Designing a nanobody against TsaB from Borreliaceae

The target is TsaB, the dimerization subunit of the tRNA threonylcarbamoyltransferase complex, from Borreliaceae.

Target sequence: MMNTLAIEYSYRTLLIYFEINDEVLSIVKYKDEINYSISVPKLFNDFVLENSIDLNQLDLLINSSGPGSFTGLRISLSFIKGLSLGLSVPFVNIPTFDVFARLVHTRADKLVLSFTAGRYFLGCYRDFRLCGGIFCFSESELFEYLDNLDSKFIIVGNGIEFVCEKLKNKFEIFSDLEPFGAVLTELGKLKYLERGRQGDDILSGPFYVRLSDAEINSHLLK

Starting nanobody, numbered sequentially along the chain: QVQLVESGGGLVQAGDSLTLSCAASGRTYSVYAMGWFRQHPGKEREFVASIILISGRTYYADSVKGRFTISRDDVKNMVYLQMNSLKPEDTAVYYCAASDYPYKTRKAEDYKYWGQGTQVTVSS

Predicted structure:
């Protein structure tokens, strides 16, 4: 049995998700509930102490690596790297959009959509794989793009509540995001095992939207 | 709304093999795990085997390890239970189950959807 910690902070909420000894222990905190005197490490430590979690039992750390909030992604990755060094436990990054695509467990085409910092990020998935990269759109650019798509796509993602009614005119929206922590964890375990039980390089840089993918779509950022 | 239909049950002799099939239909894209349970006369359902659909990881009850194999066909939305070296104590109604969660796959309460069951009878 593999004991794990998964962290997601790519959007508006911090998720801390443990699977230890066949039990799930998790907490969700909104960003506005985290003031300057309560840092992520302190919130984490308080949660661990309150629930008597033995961090020495951990086998793998898992981080949701974006796209998403620049600040959140930097905090979660730095924290995961610190834990990995301090506990001598490997870590893996899982692209946040891959988690959303797996929440809709079908080989059918999917659109993963999230809103952050005034922009819409969109990835097209086929057979659970990202096709062509991640677009960055204004609202008007988003709907111009979507008008040319087949209505067979299922949409999943974060922060799309303001456009949800317009999206439902053409697309099915998958809205059960509760399994996010469990799906993130499963993908992390799979990546770790497929690498022969090796984690990601602790010296690697941040995993934001790849610049080359953003450059391909940069004409849509205006 | 997921529907599960088992097939492949029947009467066999001790030492024989049998393959159970479970067809899933409906809105299967929220199904993350599938499993097999069995119910002996007058007893509660007990865990037999499960598979996590995202990774293909499998779990087995101790009583069936080495004899039973769970597998899947994602294209057909099918899950199979290959039962080898059957014993009279394997006689039960076998149920297919599906979970909307990719964890906690060894207890009946972890499963949201259930088939109607298929009888397996192993004569001595």
């Amino acid at each position: 049995m593999m004991n794990t910690l998964a962290i997601e902070y790519s959007y508006r909420t911090l998720l801390i998700y443990f699977e230890i000894n066949d039990e799930v222990l998790s907490i969700v905190k909104y960003k506005d509930e985290i003031n300057y005197s309560i840092s992520v490490p302190k919130l984490f430590n308080d949660f661990v102490l309150e629930n008597s979690i033995d961090l020495n039992q951990l086998d793998l750390l898992i981080n949701s690596s974006g796209p998403g909030s620049f600040t959140g992604l930097r905090i979660s990755l730095s924290f995961i790297k610190g834990l990995s060094l301090g506990l001598s436990v490997p870590f893996v990054n899982i692209p946040t959009f891959d988690v959303f695509a797996r929440l809709v467990h079908t080989r059918a085409d999917k659109l993963v959509l999230s809103f952050t910092a005034g922009r819409y990020f969109l990835g097209c998935y086929r057979d659970f794989r990202l096709c062509g990269g991640i677009f960055c759109f204004s609202e008007s650019e988003l709907f111009e793009y979507l008008d040319n798509l087949d209505s067979k796509f299922i949409i999943v993602g974060n922060g799309i509540e303001f456009v949800c009614e317009k999206l439902k005119n053409k697309f099915e929206i998958f809205s059960d995001l509760e399994p996010f922590g469990a799906v993130l964890t499963e993908l992390g375990k799979l990546k770790y095992l497929e690498r022969g039980r090796q984690g990601d390089d602790i010296l690697s840089g941040p995993f934001y939207v790849r610049l080359s993918d953003a450059e391909i779509n940069s004409h849509l950022l205006k | 709304q997921v529907q599960l239909v088992e097939s492949g049950g029947g009467l066999v002799q001790a030492g024989d093999s049998l393959t159970l099939s479970c067809a899933a239909s409906g809105r299967t894209y929220s199904v993350y795990a599938m499993g097999w349970f069995r119910q002996h006369p007058g007893k509660e359902r007990e865990f037999v085997a499960s598979i996590i659909l995202i990774s293909g990881r499998t779990y087995y009850a101790d009583s069936v390890k080495g004899r039973f194999t769970i597998s899947r066909d994602d294209v057909k939305n099918m899950v199979y239970l290959q039962m080898n070296s059957l014993k009279p104590e394997d006689t039960a109604v076998y149920y297919c189950a599906a979970s909307d969660y990719p964890y906690k796959t060894r207890k009946a309460e972890d499963y949201k959807y259930w088939g109607q069951g298929t009888q397996v009878t192993v004569s001595s």

All structures and binding outcomes here are model predictions, and none has been measured.

The first candidate, T105L in CDR3, is computed to be favorable. Neither threonine nor leucine makes a steady target contact here, but elsewhere the binder's D74 gains a salt bridge with target R107, and its Y103 packs against target E23. The benefit may be indirect, perhaps through a shift in the loop. This design becomes the incumbent, the best so far and the base for further edits.

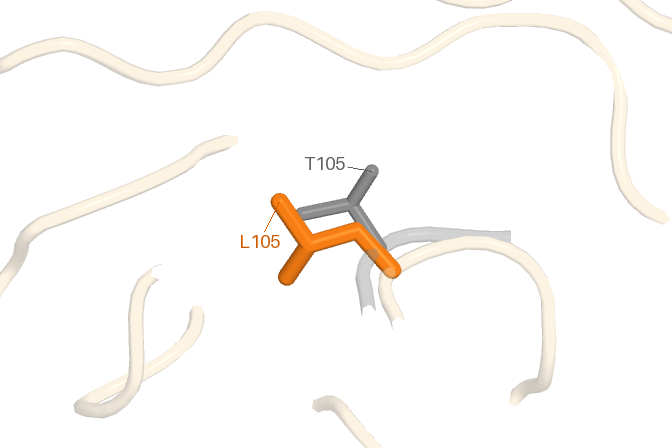
T105L has no target residue near enough to draw; close-ups show old side chains in gray, new ones in orange and target residues in blue. Dashes in these pictures mark polar contacts in a single prediction; the discussion ignores those that don't recur across predictions.

K104G, also in CDR3, is computed to be unfavorable. The lysine rests against target E23, whereas glycine only grazes target D22. The binder's Y101 trades contact with target A182 for packing and a hydrogen bond with E178, and its I54 leaves target R102 and L187. Removing a positive side chain beside acidic residues plausibly costs something in this setting. The incumbent stays.

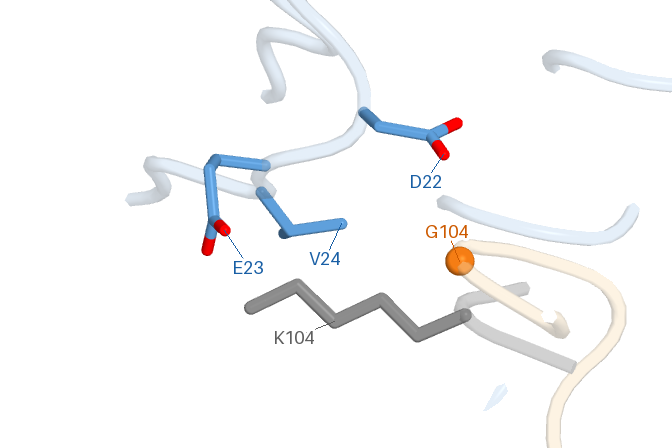
K104G is shown with target D22, E23 and V24.

The CDR3 combination D100Q + P102L + K104G is computed to be favorable. Where proline packs on target A182, leucine reaches both A182 and V183, extending a nonpolar contact along a helix. Q100 gives up the aspartate's faint contact with target P179, and glycine again loses the packing on E23. The binder's Y29 gains packing on target E172, although the D74 salt bridge and the I54 contacts with target R102 and L187 disappear. Since K104G is unfavorable alone, its partners probably compensate for it or change its effect, but their shares cannot be separated. All three edits enter the incumbent.

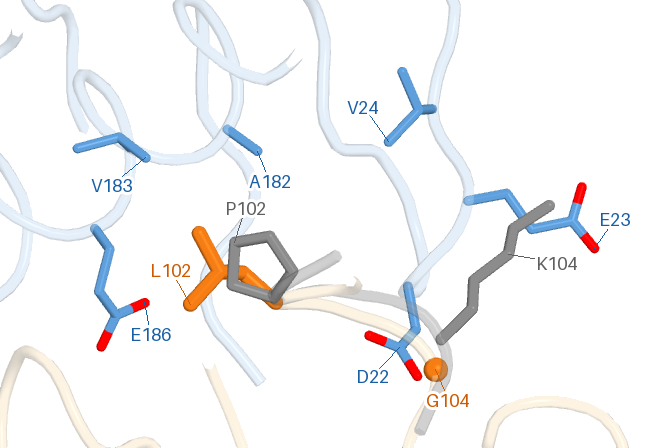
P102L and K104G are shown with target D22, E23, V24, A182, V183 and E186.

For D110N in CDR3, the computed effect is favorable. The edit removes a negative charge from a position with no steady target contact before or after. The binder's R106 also loses its salt bridge with target D22, so the contacts do not explain the gain. N110 is carried forward.

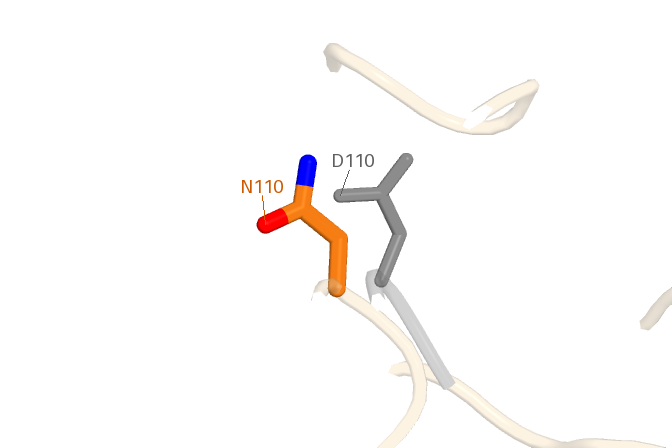
D110N is shown with no target residue close enough to appear.

Y29F in CDR1 is computed to be neutral. Phenylalanine keeps the packing on target V104, T106, I154 and F174 and the backbone hydrogen bond with target H105. It loses the contact with target E172, including the hydrogen bond. This suggests that the hydroxyl adds little to what the ring and backbone provide. The incumbent keeps Y29.

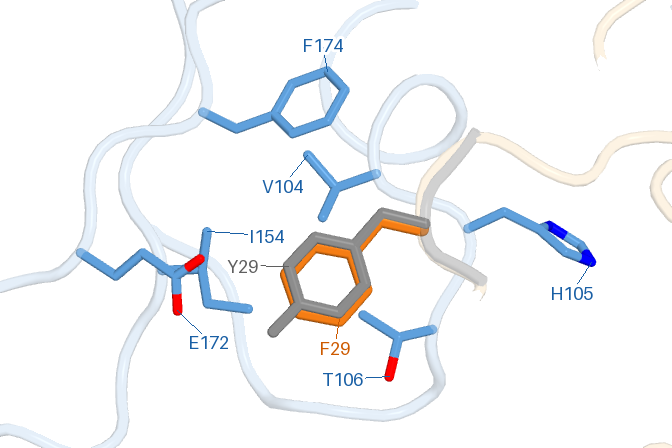
Y29F is shown among target V104, H105, T106, I154, E172 and F174.

S30N + Y101L + A108E, spanning CDR1 and CDR3, is computed to be favorable. N30 only brushes target F174 and D176, as serine does. Binder positions 101 and 108 have no steady target contact on either side of the change. The contacts offer no explanation, and no single edit can take the credit. All three join the incumbent.

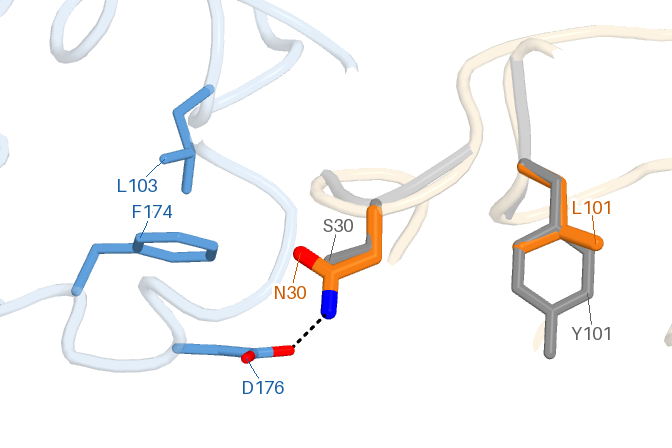
S30N and Y101L are shown with target L103, F174 and D176.

The next candidate, Y29G + V31S + Y103D, is computed to be strongly unfavorable. Glycine strips away the CDR1 ring, and its packing and hydrogen bonds give way to faint contacts with target H105 and T106. S31, like valine, hardly reaches H105. In CDR3, D103 still meets target V24 but brings negative charge toward an acidic region. The binder also loses the packing of S55 on target L190 and of V75 on target R107, along with the backbone hydrogen bond from G104 to target D22. The missing ring is a likely contributor, though it is not tested alone. The incumbent is unchanged.

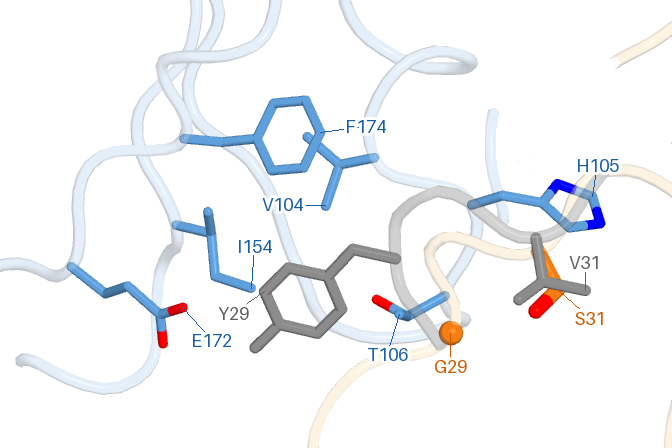
Y29G and V31S are shown with target V104, H105, T106, I154, E172 and F174.

With L102P + Y103K + K107M in CDR3, the computed outcome is strongly unfavorable. The model cannot place this binder with confidence, so its contacts are unknown. In the incumbent, these positions supply packing on target A182 and V183, packing on V24, and a salt bridge with E23, respectively. Proline at 102 is compatible with a bound pose in the starting design, so the trouble may lie in the other edits or in disturbing these supports together. None is kept.

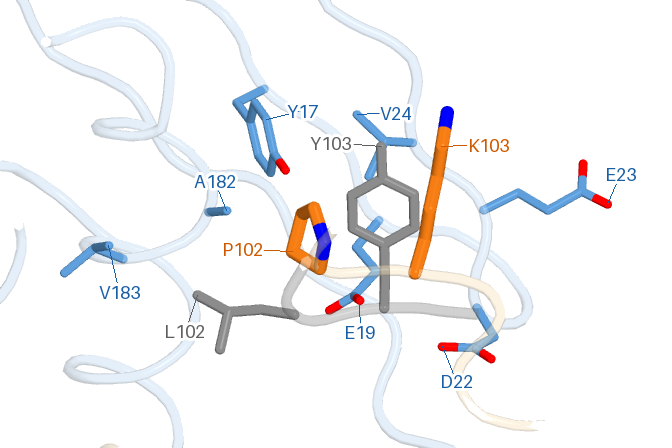
L102P and Y103K, overlaid on the earlier design's pose, are shown with target Y17, E19, D22, E23, V24, A182 and V183.

N30L in CDR1 is computed to be unfavorable. Light contact with target F174 and D176 becomes equally light contact with target L103. Nearby, the binder's R27 loses its salt bridge with target E172, Y29 leaves target I154, and Y32 leaves target H105. Leucine appears to unsettle its neighbors while gaining little itself. N30 remains.

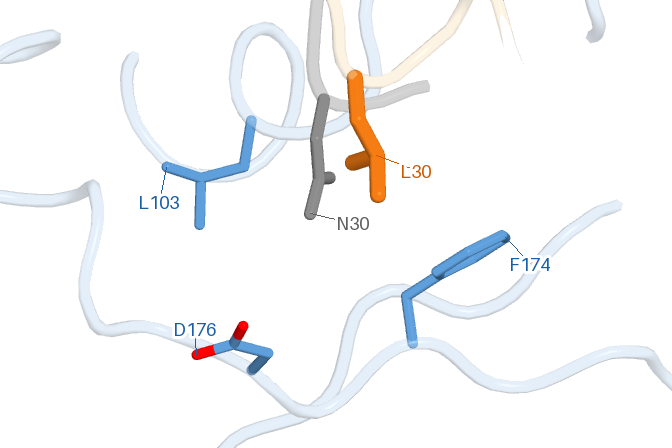
N30L is shown near target L103, F174 and D176.

V31A, at the next CDR1 position, is computed to be unfavorable as well. Both side chains make only marginal contact with target H105, which leaves the result unexplained. Valine may help support the loop's shape, and the incumbent retains it.

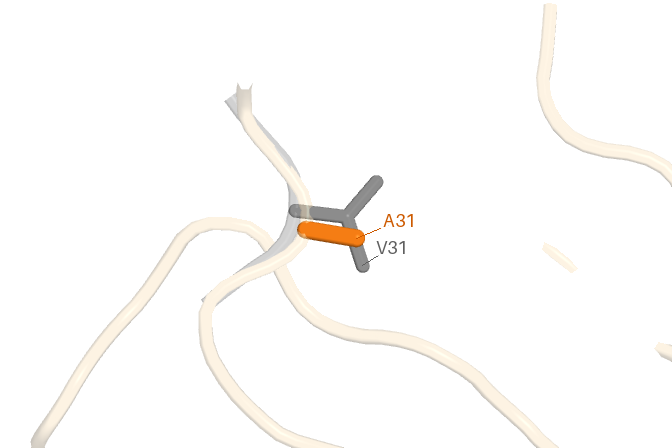
V31A is shown without target residues, as none is near enough to draw.

For Y103F in CDR3, the computed effect is neutral. Either ring packs on target V24, so the hydroxyl seems dispensable here too. The incumbent keeps its tyrosine.

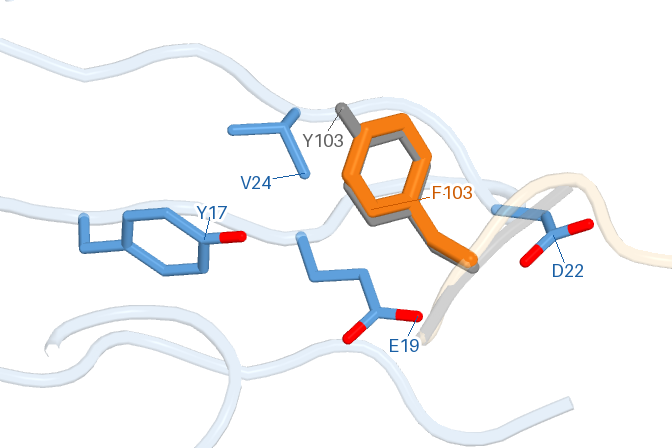
Y103F is shown with target Y17, E19, D22 and V24.

L53H + S55K + Y103Q is computed to be strongly unfavorable. In CDR2, H53 packs on target H105 as leucine does. K55 keeps contact with target L190 and forms a salt bridge with E194, but gives up the serine's hydrogen bond and packing with E186. In CDR3, Q103 still touches target V24 and adds hydrogen bonds to Y17 and E19. At target R107, a salt bridge from the binder's D74 replaces packing by V75. New polar contacts need not be a net gain, since polar groups must shed water to form them, and here they may fail to repay what is lost. The incumbent stands.

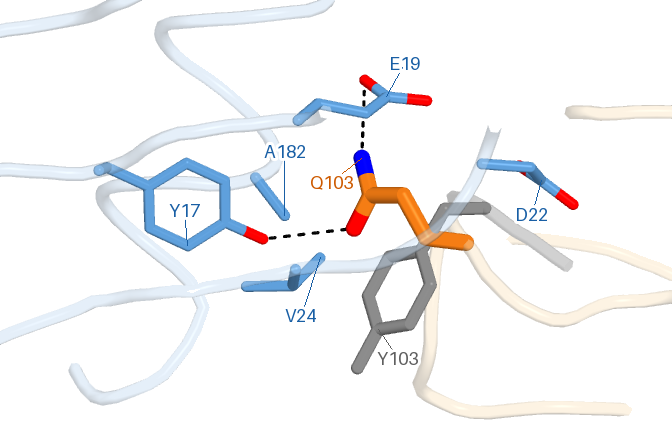
Y103Q is shown with target Y17, E19, D22, V24 and A182.

The computed effect of N30R + L53T + L102A, one edit in each CDR, is strongly unfavorable. R30 moves from the asparagine's position near target F174 and D176 to pack on P179. T53 exchanges packing on target H105 for a backbone hydrogen bond, and A102 touches target E186 instead of A182 and V183. The binder's R27 loses its salt bridge, and Y29 loses target T106 and I154. The CDR1 disturbance resembles that with N30L, and reduced nonpolar packing in the other loops may compound it. These edits are dropped.

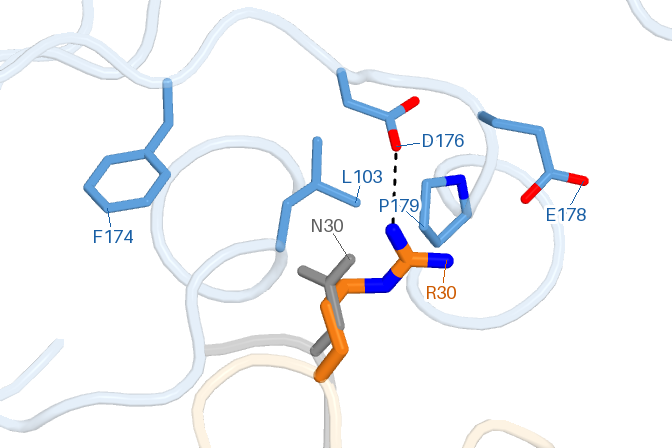
N30R is shown with target L103, F174, D176, E178 and P179.

L53F + I54E + Y103K is computed to be strongly unfavorable, and no reliable bound pose emerges. In the incumbent, L53 lies against target H105, I54 against target V183 and E186, and Y103 against target V24. Glutamate at 54 would put a negative charge beside both a nonpolar side chain and another acid, a plausible mismatch. However, both candidates containing Y103K lack a dependable pose, so the cause stays open. The incumbent is retained.

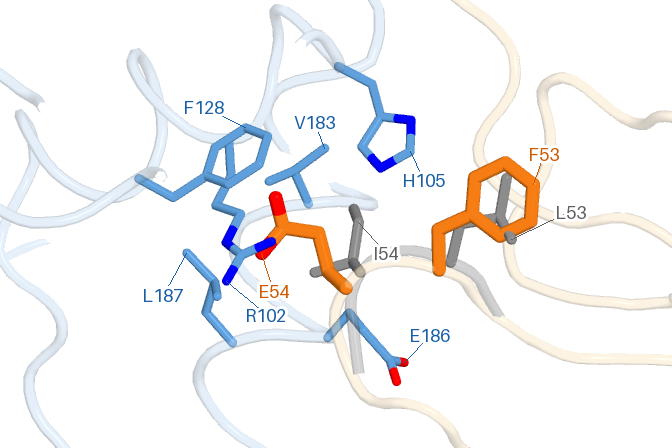
I54E and L53F, overlaid on the earlier design's pose, are shown with target R102, H105, F128, V183, E186 and L187.

In CDR3, L102F + Y103E + G104D is computed to be strongly unfavorable. F102 keeps the packing on target A182 and V183 and adds E186, while E103 still meets target V24. D104 loses the glycine's backbone hydrogen bond to target D22. The binder's I54 gains contact with target R102 and its R57 pairs with target E19, but Y32 leaves target V183 and S55 leaves target L190. Repulsion between the new acids and target E19, D22 and E23 is a reasonable, though unisolated, explanation. Nothing is carried forward.

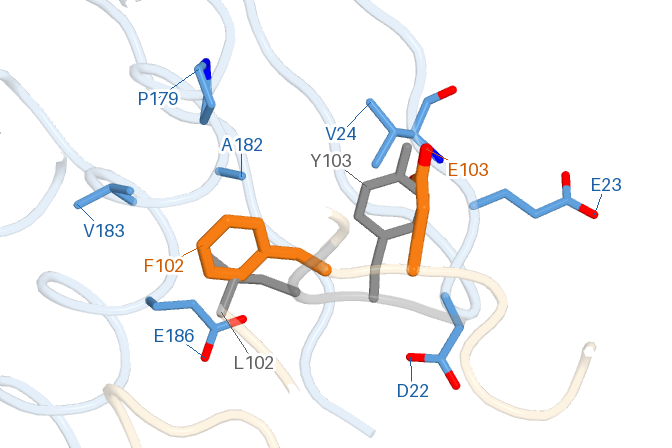
L102F and Y103E are shown with target D22, E23, V24, P179, A182, V183 and E186.

Y32L in CDR1 is computed to be strongly unfavorable. Tyrosine hydrogen-bonds to the backbone of target L103 and packs on target L103, H105, P179 and V183. Leucine loses the bond and only skims the last three residues. The binder's I54 and L102 pick up contacts, while V75 loses its packing on target R107. As a single edit, this points clearly to the tyrosine, although it does not distinguish the ring's contribution from the hydroxyl's. Y32 stays.

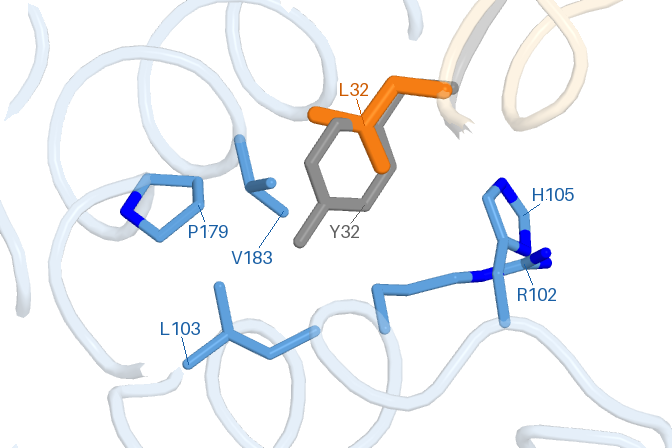
Y32L is shown with target R102, L103, H105, P179 and V183.

The best design overall is the incumbent, carrying S30N + D100Q + Y101L + P102L + K104G + T105L + A108E + D110N. Its predicted binding is far more favorable than that of the starting nanobody, and its interface is modelled with confidence.

Final sequence: QVQLVESGGGLVQAGDSLTLSCAASGRTYNVYAMGWFRQHPGKEREFVASIILISGRTYYADSVKGRFTISRDDVKNMVYLQMNSLKPEDTAVYYCAASQLLYGLRKEENYKYWGQGTQVTVSS

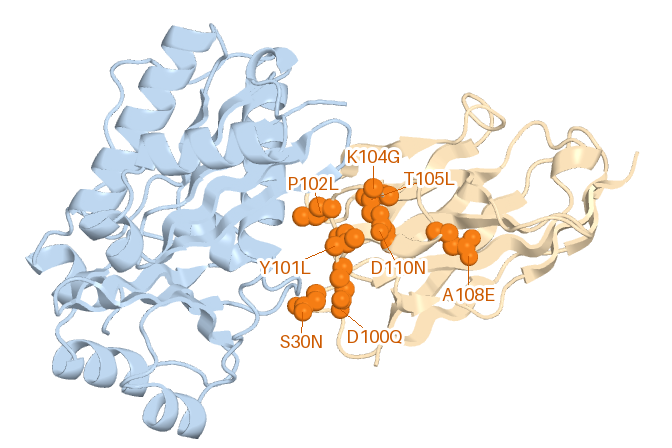
The final complex is shown with the target in pale blue, the binder in pale orange and side chains that differ from the start as orange spheres.

Against this target, the predictions favor an aromatic CDR1. Binder position 32 is best served by tyrosine, which reaches the backbone of target L103 and packs against H105, P179 and V183. Position 29 accepts tyrosine or phenylalanine against target V104, T106, I154 and F174. Between them, N30 is preferred to leucine and V31 to alanine, despite their slight contacts.

On less direct evidence, the predictions favor nonpolar side chains at binder positions 53, 54 and 102, covering target H105, A182 and V183, and either tyrosine or phenylalanine at 103 against target V24. The best design also engages target E186 through S55 and R57, E172 through R27, E23 through K107, and D22 through the backbone of G104, though none of these bonds is tested in isolation.

The predictions argue against removing the CDR1 rings, placing acids at binder positions 54, 103 or 104 near the target's own, and trading nonpolar packing for extra polar contacts, with most of these warnings resting on combined edits. They also favor exploring CDR3 positions that do not touch the target, where T105L and D110N each improve computed binding.